# Side-chain changes in a nanobody designed against a GNAT family acetyltransferase

The starting design is a nanobody (VHH) modelled against a GNAT family acetyltransferase from Lactobacillales.

Target sequence: MEIMNLAVAKKFRGQKLAQKMIAEALNWSKQVGFRRVEIGTGSTGVAQLYLYQKCGFRMTHIEQDFFVRHYEEAIIENGLVLKDMVRLAQDLV

Starting nanobody: QVQLQESGGGSVQAGGSLRLSCVASGSIANFRSMDWYRQAPGKQRELVAGILLQILRGYGDFVKGRFTISRDNAKNTVYLQMDSLKPEDTAVYYCAAEEGRGPRRDPEYWGHGTQVTVSS

Predicted complex (target, then binder):
């Protein structure tokens, strides 16, 4: 269960701080030898979707009903019931 | 202080699948990374996959889409789903974790390893 994607998004409401942390994580990932990185966020998380794309991620697929299957109570985000996980990825050279 | 325990290794034929689990004795929510490494006899230990900053999933070069890392924070468990296994994937697989406070990466906690054997 990837509950931490949602919780981390709440922690980093400041867009500039969150962007710096993702950029640092990407640089660190290259240094340790990762060649591909992936991230996920809820489909109703418009700010996170924008942020991750600004950081070089591209959408790859949707896990429908991810939050419905993994949470007992509905999650409301941006005034919508959060149901689907959007997966994004990028290759590191 | 934190202990990591791998399970799920075993023998499979090439093309098969295995799912490894790594259970932590403490909360994994605060770790900078949780990773899978592997080491075959006579070879250097190499990074397979990792979860970085609790949000990024990273994969080594040889994985090429065959493995998927995931976690369940409620169970303090990280998983490695291994599909399309090849004989060269035969190795001892280690779970590792890093609290990490500085710029240098060096996992502080290691499991004992679980053997994966892939026969042709």
């Amino acid at each position: 269960m990837e509950i931490m994607n949602l919780a981390v998004a709440k922690k980093f409401r400041g867009q500039k701080l969150a962007q710096k942390m993702i950029a640092e994580a990407l640089n660190w990932s290259k240094q340790v030898g990762f060649r591909r990185v992936e991230i996920g966020t809820g489909s109703t998380g418009v700010a996170q979707l924008y942020l991750y794309q600004k950081c070089g991620f591209r959408m790859t697929h949707i896990e429908q009903d991810f939050f419905v299957r993994h949470y007992e109570e509905a999650i409301i985000e941006n005034g919508l019931v959060l149901k689907d996980m959007v997966r994004l990825a990028q290759d590191l050279v | 202080q934190v202990q990591l325990q791998e399970s799920g290794g075993g023998s499979v034929q090439a093309g098969g699948s295995l799912r490894l689990s790594c259970v932590a004795s403490g909360s994994i929510a605060n770790f900078r990374s949780m990773d899978w490494y592997r080491q075959a006899p006579g070879k250097q230990r190499e990074l397979v996959a990792g979860i970085l900053l609790q949000i990024l999933r990273g994969y080594g070069d040889f994985v090429k889409g065959r493995f998927t890392i995931s976690r369940d924070n409620a169970k303090n468990t990280v998983y490695l789903q291994m599909d399309s296994l090849k004989p060269e994937d035969t190795a001892v697989y280690y779970c590792a974790a890093e609290e990490g406070r500085g710029p240098r990466r060096d996992p502080e906690y290691w499991g004992h390893g679980t053997q994966v054997t892939v026969s042709s």

Residues are numbered sequentially along each chain, without an antibody numbering scheme. The nanobody's CDR2 runs alongside the target strand R35–I39, forming backbone hydrogen bonds through R57 and Y59. Its L52, L53, I55 and L56 meet a largely nonpolar surface spanning that strand and a nearby helix. CDR1 and CDR3 reach target W28 on the helix, while framework D61 forms a salt bridge with target R35.

Every structure and binding effect described here comes from computation, with none measured. Each round changes the best nanobody so far, called the parent, and is compared with it.

## 1. Y59R

In CDR2, Y59 makes backbone hydrogen bonds to target R35 and R36 and rests against E38. The arginine variant ranks far worse and cannot be placed reliably on the target. Arginine could in principle keep the backbone bonds, so the loss of the ring, or added charge near the target's arginines, may be responsible.

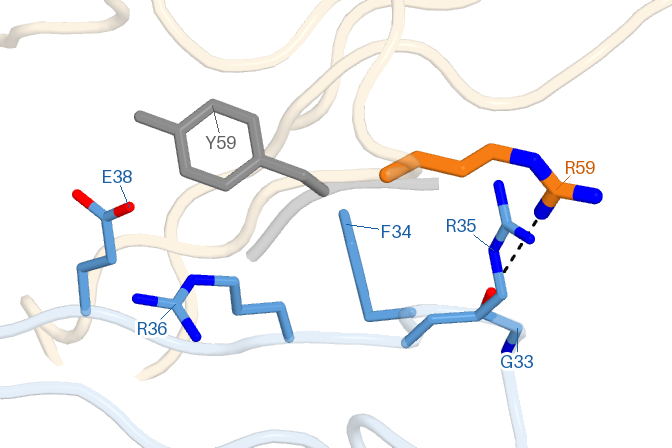
Y59R, with the old side chain in gray, the new one in orange and target residues, including R35, R36 and E38, in blue. Each close-up shows one of several predicted models, with close polar atoms joined by dashes; some don't hold up in repeat predictions, and the text doesn't count them.

## 2. I55A/Y59Q/R105L

I55 in CDR2 contacts target I22 and I39, Y59 pairs with the target strand, and R105 in CDR3 lies against target W28. The combination scores far below the parent, with no dependable binding pose. Removing both a nonpolar side chain and the ring could be costly, but the individual effects cannot be separated.

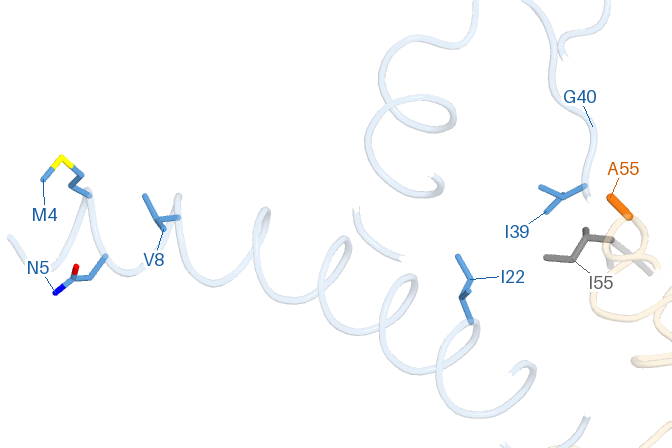
I55A, shown with target M4, I22 and I39.

## 3. R32Y

R32 in CDR1 only grazes target W28. With tyrosine here, the design is expected to be a stronger binder and becomes the parent. Y32 settles against W28, and framework L47 gains target G33, although CDR2 loses some helix contacts. An aromatic ring probably suits the broad tryptophan surface better than a flexible, charged chain.

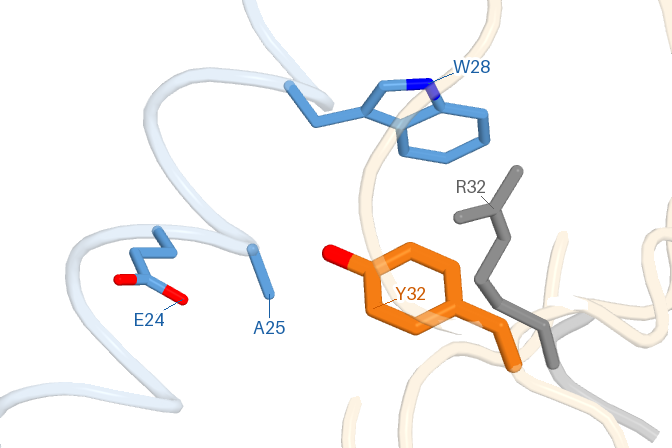
R32Y, shown with target E24, A25 and W28.

## 4. G50S/L56A/R104D

In CDR2, G50 is just within reach of target F34, and L56 sits against target V37, I39 and F57. R104 in CDR3 hydrogen-bonds to the backbone at the target W28 contact. This variant ranks far worse, and its placement is uncertain. Shortening L56 may leave a hydrophobic patch uncovered, though either of the other changes could contribute.

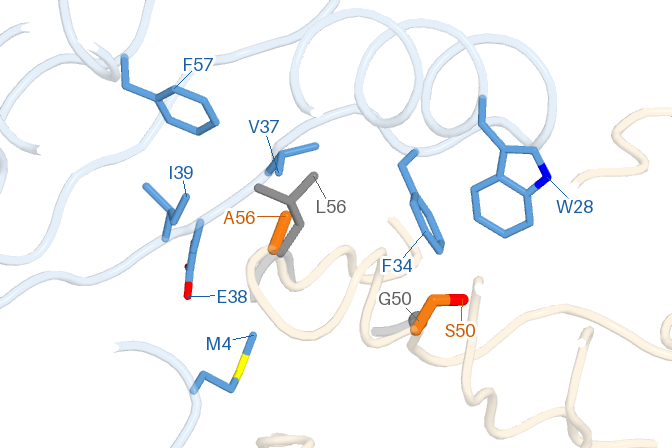
L56A and G50S, shown with target F34, V37, I39 and F57.

## 5. G58Y

G58 lies between the strand-pairing residues of CDR2, in faint contact with target F34, R36 and V37. Tyrosine scores far below the parent and yields no trustworthy complex. A large ring probably cannot fit where the two backbones approach so closely.

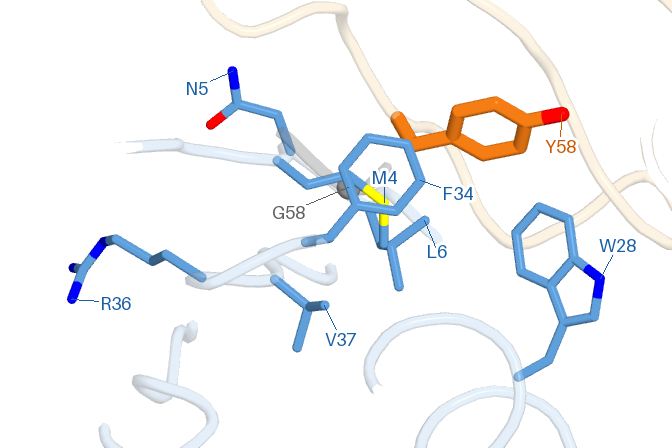
G58Y, shown with target F34, R36 and V37.

## 6. S33R

In the parent, S33 of CDR1 makes only marginal contact with target W28. The arginine variant is expected to be a weaker binder. The new side chain reaches target V32, but CDR2 loses the contacts of L53 with target M21 and of L56 with target V37. The long side chain may nudge CDR2 out of place.

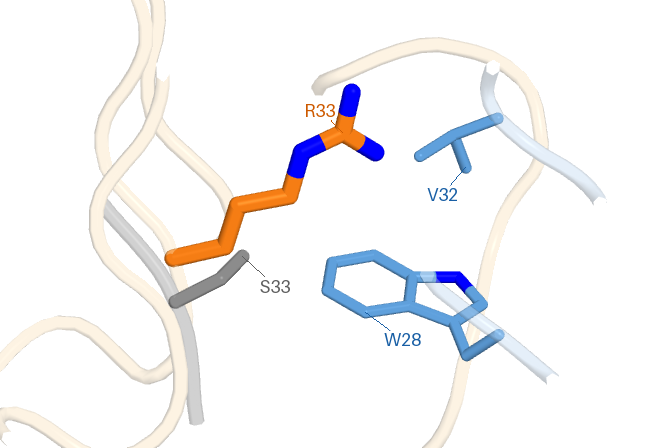
S33R, shown with target W28 and V32.

## 7. G58A

Alanine adds a methyl group to G58, which skims target F34, R36 and V37. The design ranks better and is carried forward. A58 contacts F34, while I55 gains target L6 and L47 loses target G33. Taken with round 5, this suggests a space that holds a methyl but not a ring.

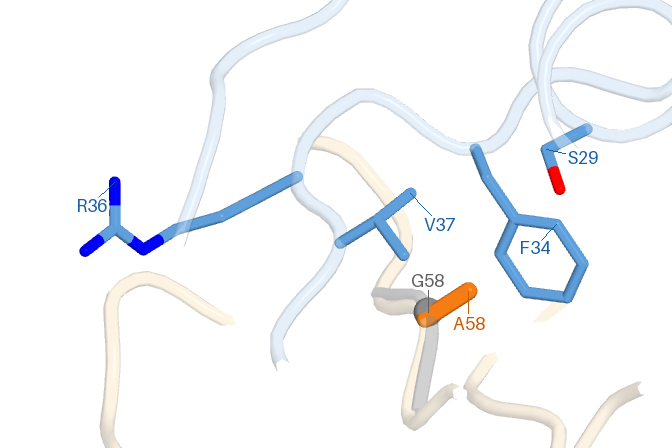
G58A, shown with target S29, F34, R36 and V37.

## 8. L52V/G100R/R104G

L52 in CDR2 now only brushes target A25 and S29. In CDR3, G100 has no lasting contact and R104 leans on target W28. Together the changes score above the parent and are all retained.

V52 meets W28, R100 finds no steady partner, and G104 stays at the fringe of target W28 and V32. Elsewhere, binder S33 closes on W28, L47 regains target G33, and R101 forms a salt bridge with target E24, while I55 loses target L6. A better fit around the helix is plausible, but no single change can be credited.

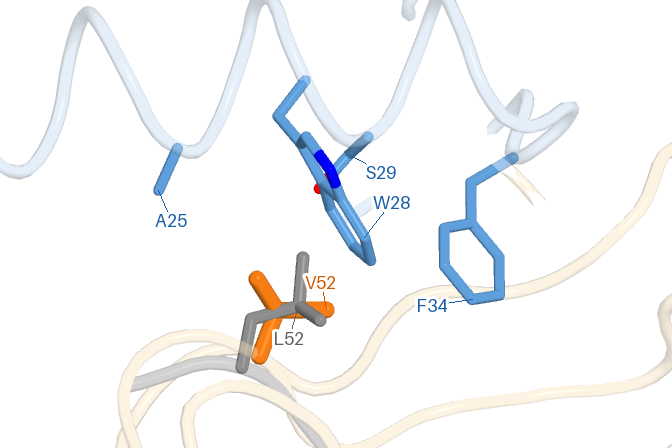
L52V, shown with target A25, W28, S29 and F34.

## 9. R57Y

Binder R57 shares a backbone hydrogen bond with target E38 and sits near the like-charged target R87. Tyrosine ranks about level with the parent, which is kept. Y57 preserves the bond and lies against E38, while L56 trades target I39 for A25 and L26. Removing the apparent charge repulsion brings no net gain.

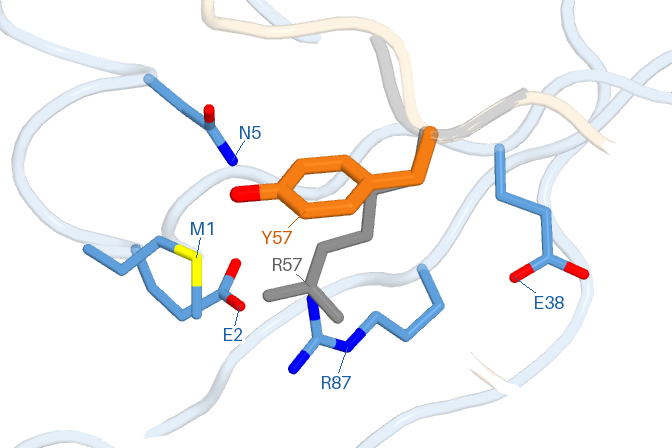
R57Y, shown with target E2, E38 and R87.

## 10. S33P/L53F/Y59H

S33 contacts target W28, L53 in CDR2 covers target M21, I22 and A25, and Y59 bonds to the target strand. The variant is expected to be a much weaker binder. The pose shifts: P33 keeps W28 and F53 keeps M21 and A25, but H59 loses the strand hydrogen bonds. Binder Y32 and V52 also leave W28. Despite new contacts elsewhere, disrupted strand pairing is a likely cost, though which change causes it is unresolved.

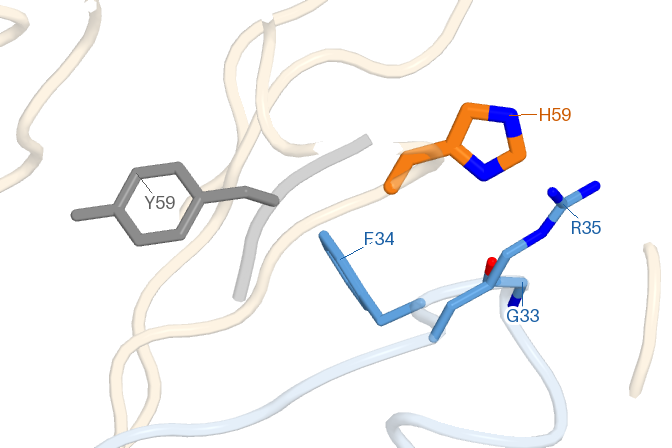
Y59H, with the old binder superposed on the new pose, shown with target G33, F34 and R35.

## 11. Y59W

Tryptophan enlarges the ring of Y59, which rests on target E38 beside its backbone bonds to R35 and R36. The design scores below the parent. W59 retains these interactions, and binder R57 even gains a salt bridge with E38, so the contacts do not explain the decline. The site may suit tyrosine's particular shape.

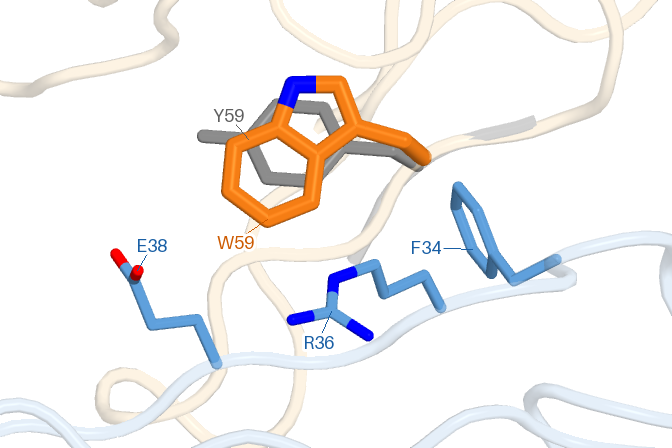
Y59W, shown with target F34, R36 and E38.

## 12. L53I

L53 lies across M21, I22 and A25 of the target helix. Its isomer scores essentially the same, and the parent stays. I53 keeps I22 and A25, suggesting that the M21 contact is dispensable.

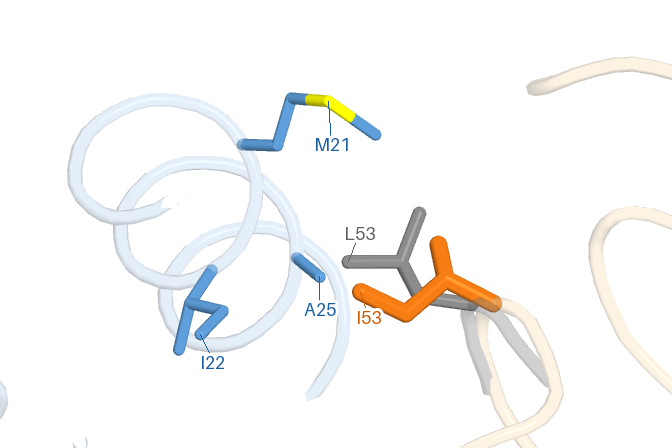
L53I, shown with target M21, I22 and A25.

## 13. R57N

A short, neutral side chain replaces R57, which is bonded through its backbone to target E38 and lies near target R87. The ranking hardly moves, so the parent is kept. N57 maintains the bond and touches E38. As with tyrosine, the backbone seems to matter more than the side chain.

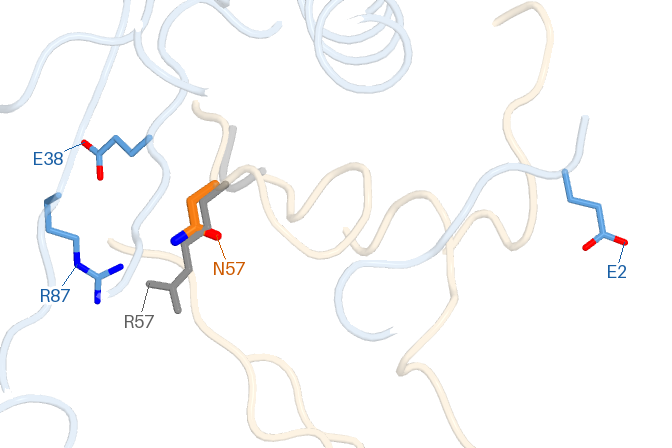
R57N, shown with target E2, E38 and R87.

## 14. G50D

G50 has no side chain and only slight contact with target F34. Aspartate ranks far worse. D50 presses against F34, while Y59 loses its hydrogen bond to target R35, and L47 and L53 lose target G33 and I22, respectively. Added bulk and charge beside a nonpolar ring probably pry the surfaces apart.

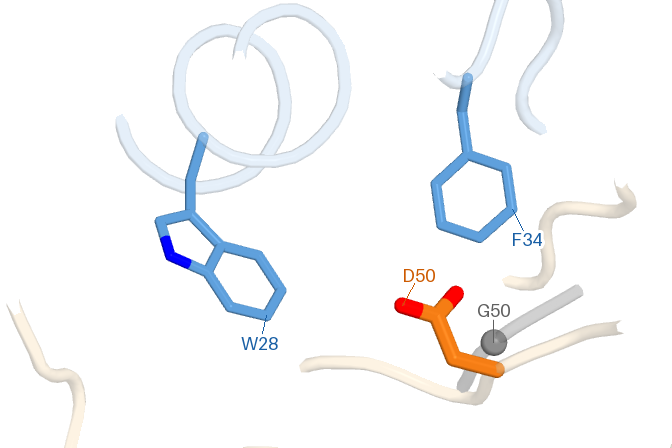
G50D, shown with target W28 and F34.

## 15. L53V

Valine shortens L53, the residue covering target M21, I22 and A25. Predicted binding is about unchanged, and the parent remains. V53 holds only A25, which binder L56 now also reaches. This position appears tolerant among branched aliphatic side chains.

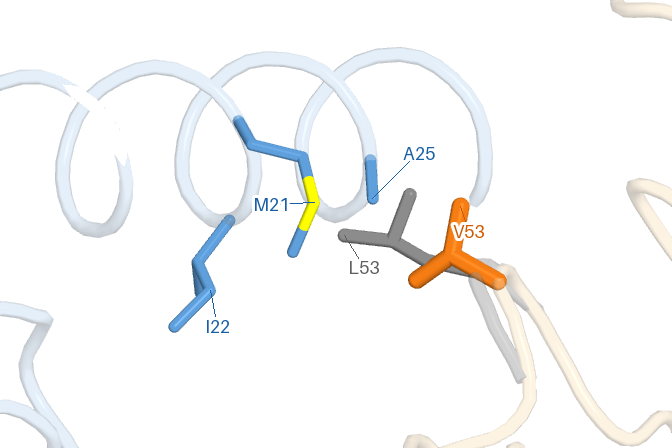
L53V, shown with target M21, I22 and A25.

## 16. G104M

G104 in CDR3 is in glancing contact with target W28 and V32. Methionine scores on a par with the parent and is not adopted. It makes no persistent target contact, which probably explains why its extra nonpolar surface adds nothing.

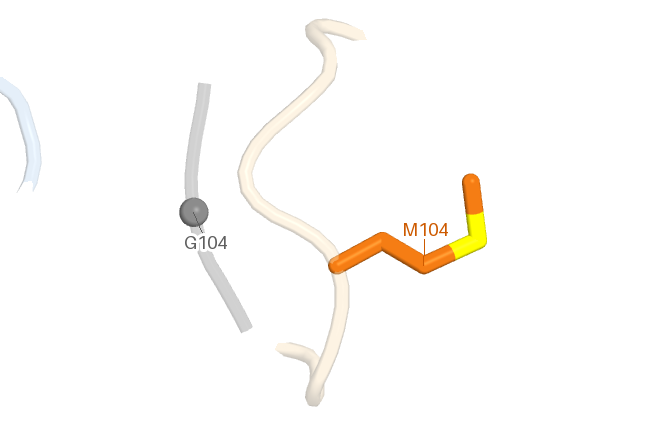
G104M, with the old binder superposed on the new pose and no target residue near enough to draw.

## 17. L56W

L56 occupies the patch formed by target V37, I39 and F57. With tryptophan, the design is expected to be a far weaker binder. W56 keeps those partners and adds target I22, A25 and L26, but binder L53 loses target M21 and I22. Since those L53 contacts were lost harmlessly in round 15, crowding by the large ring is the likelier cause.

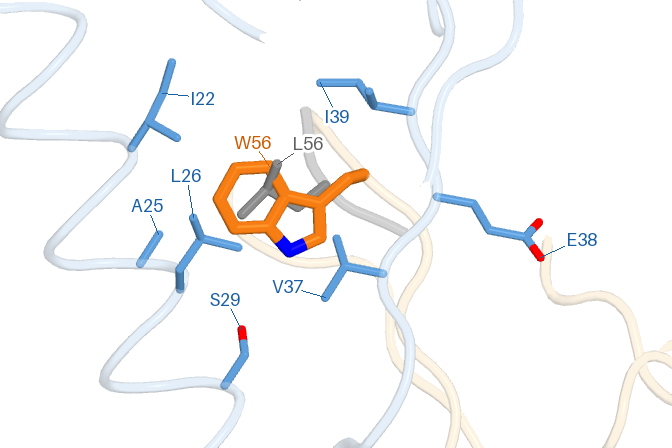
L56W, shown with target I22, A25, L26, V37 and I39.

## The final design

The best design is the one from round 8, carrying R32Y/L52V/G58A/G100R/R104G. It ranks far better than the start, and its interface is predicted with confidence.

Final nanobody: QVQLQESGGGSVQAGGSLRLSCVASGSIANFYSMDWYRQAPGKQRELVAGIVLQILRAYGDFVKGRFTISRDNAKNTVYLQMDSLKPEDTAVYYCAAEERRGPGRDPEYWGHGTQVTVSS

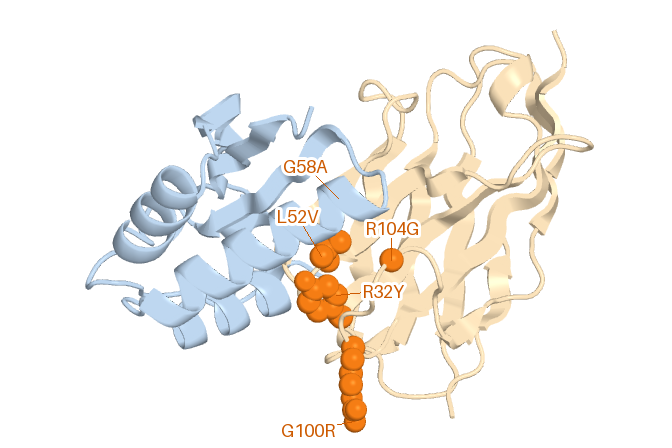
The whole final complex, with the target in pale blue, the binder in pale orange and side chains that differ from the start as orange spheres.

## What the predictions favor

The predictions favor a CDR2 that pairs with the target strand at R35, R36 and E38. Binder position 59 does best with tyrosine among the residues tried, whereas position 57 accepts arginine, tyrosine or asparagine. Near target F34, small residues are preferred: glycine at binder position 50 and alanine at 58.

The nonpolar surface between strand and helix suits medium-sized aliphatic side chains, with binder I55 on target I39, leucine at 56, and leucine, isoleucine or valine at 53. Target W28 favors an aromatic partner at binder position 32. In the final model it is also surrounded by binder S33, V52, R101 and G102, with R101 bridging to target E24.

The changes to avoid are large rings at binder positions 56 and 58, aspartate at 50, and arginine at 33 or 59. Extra contacts alone are a poor guide, since they can accompany weaker predicted binding when a side chain is too large for its site.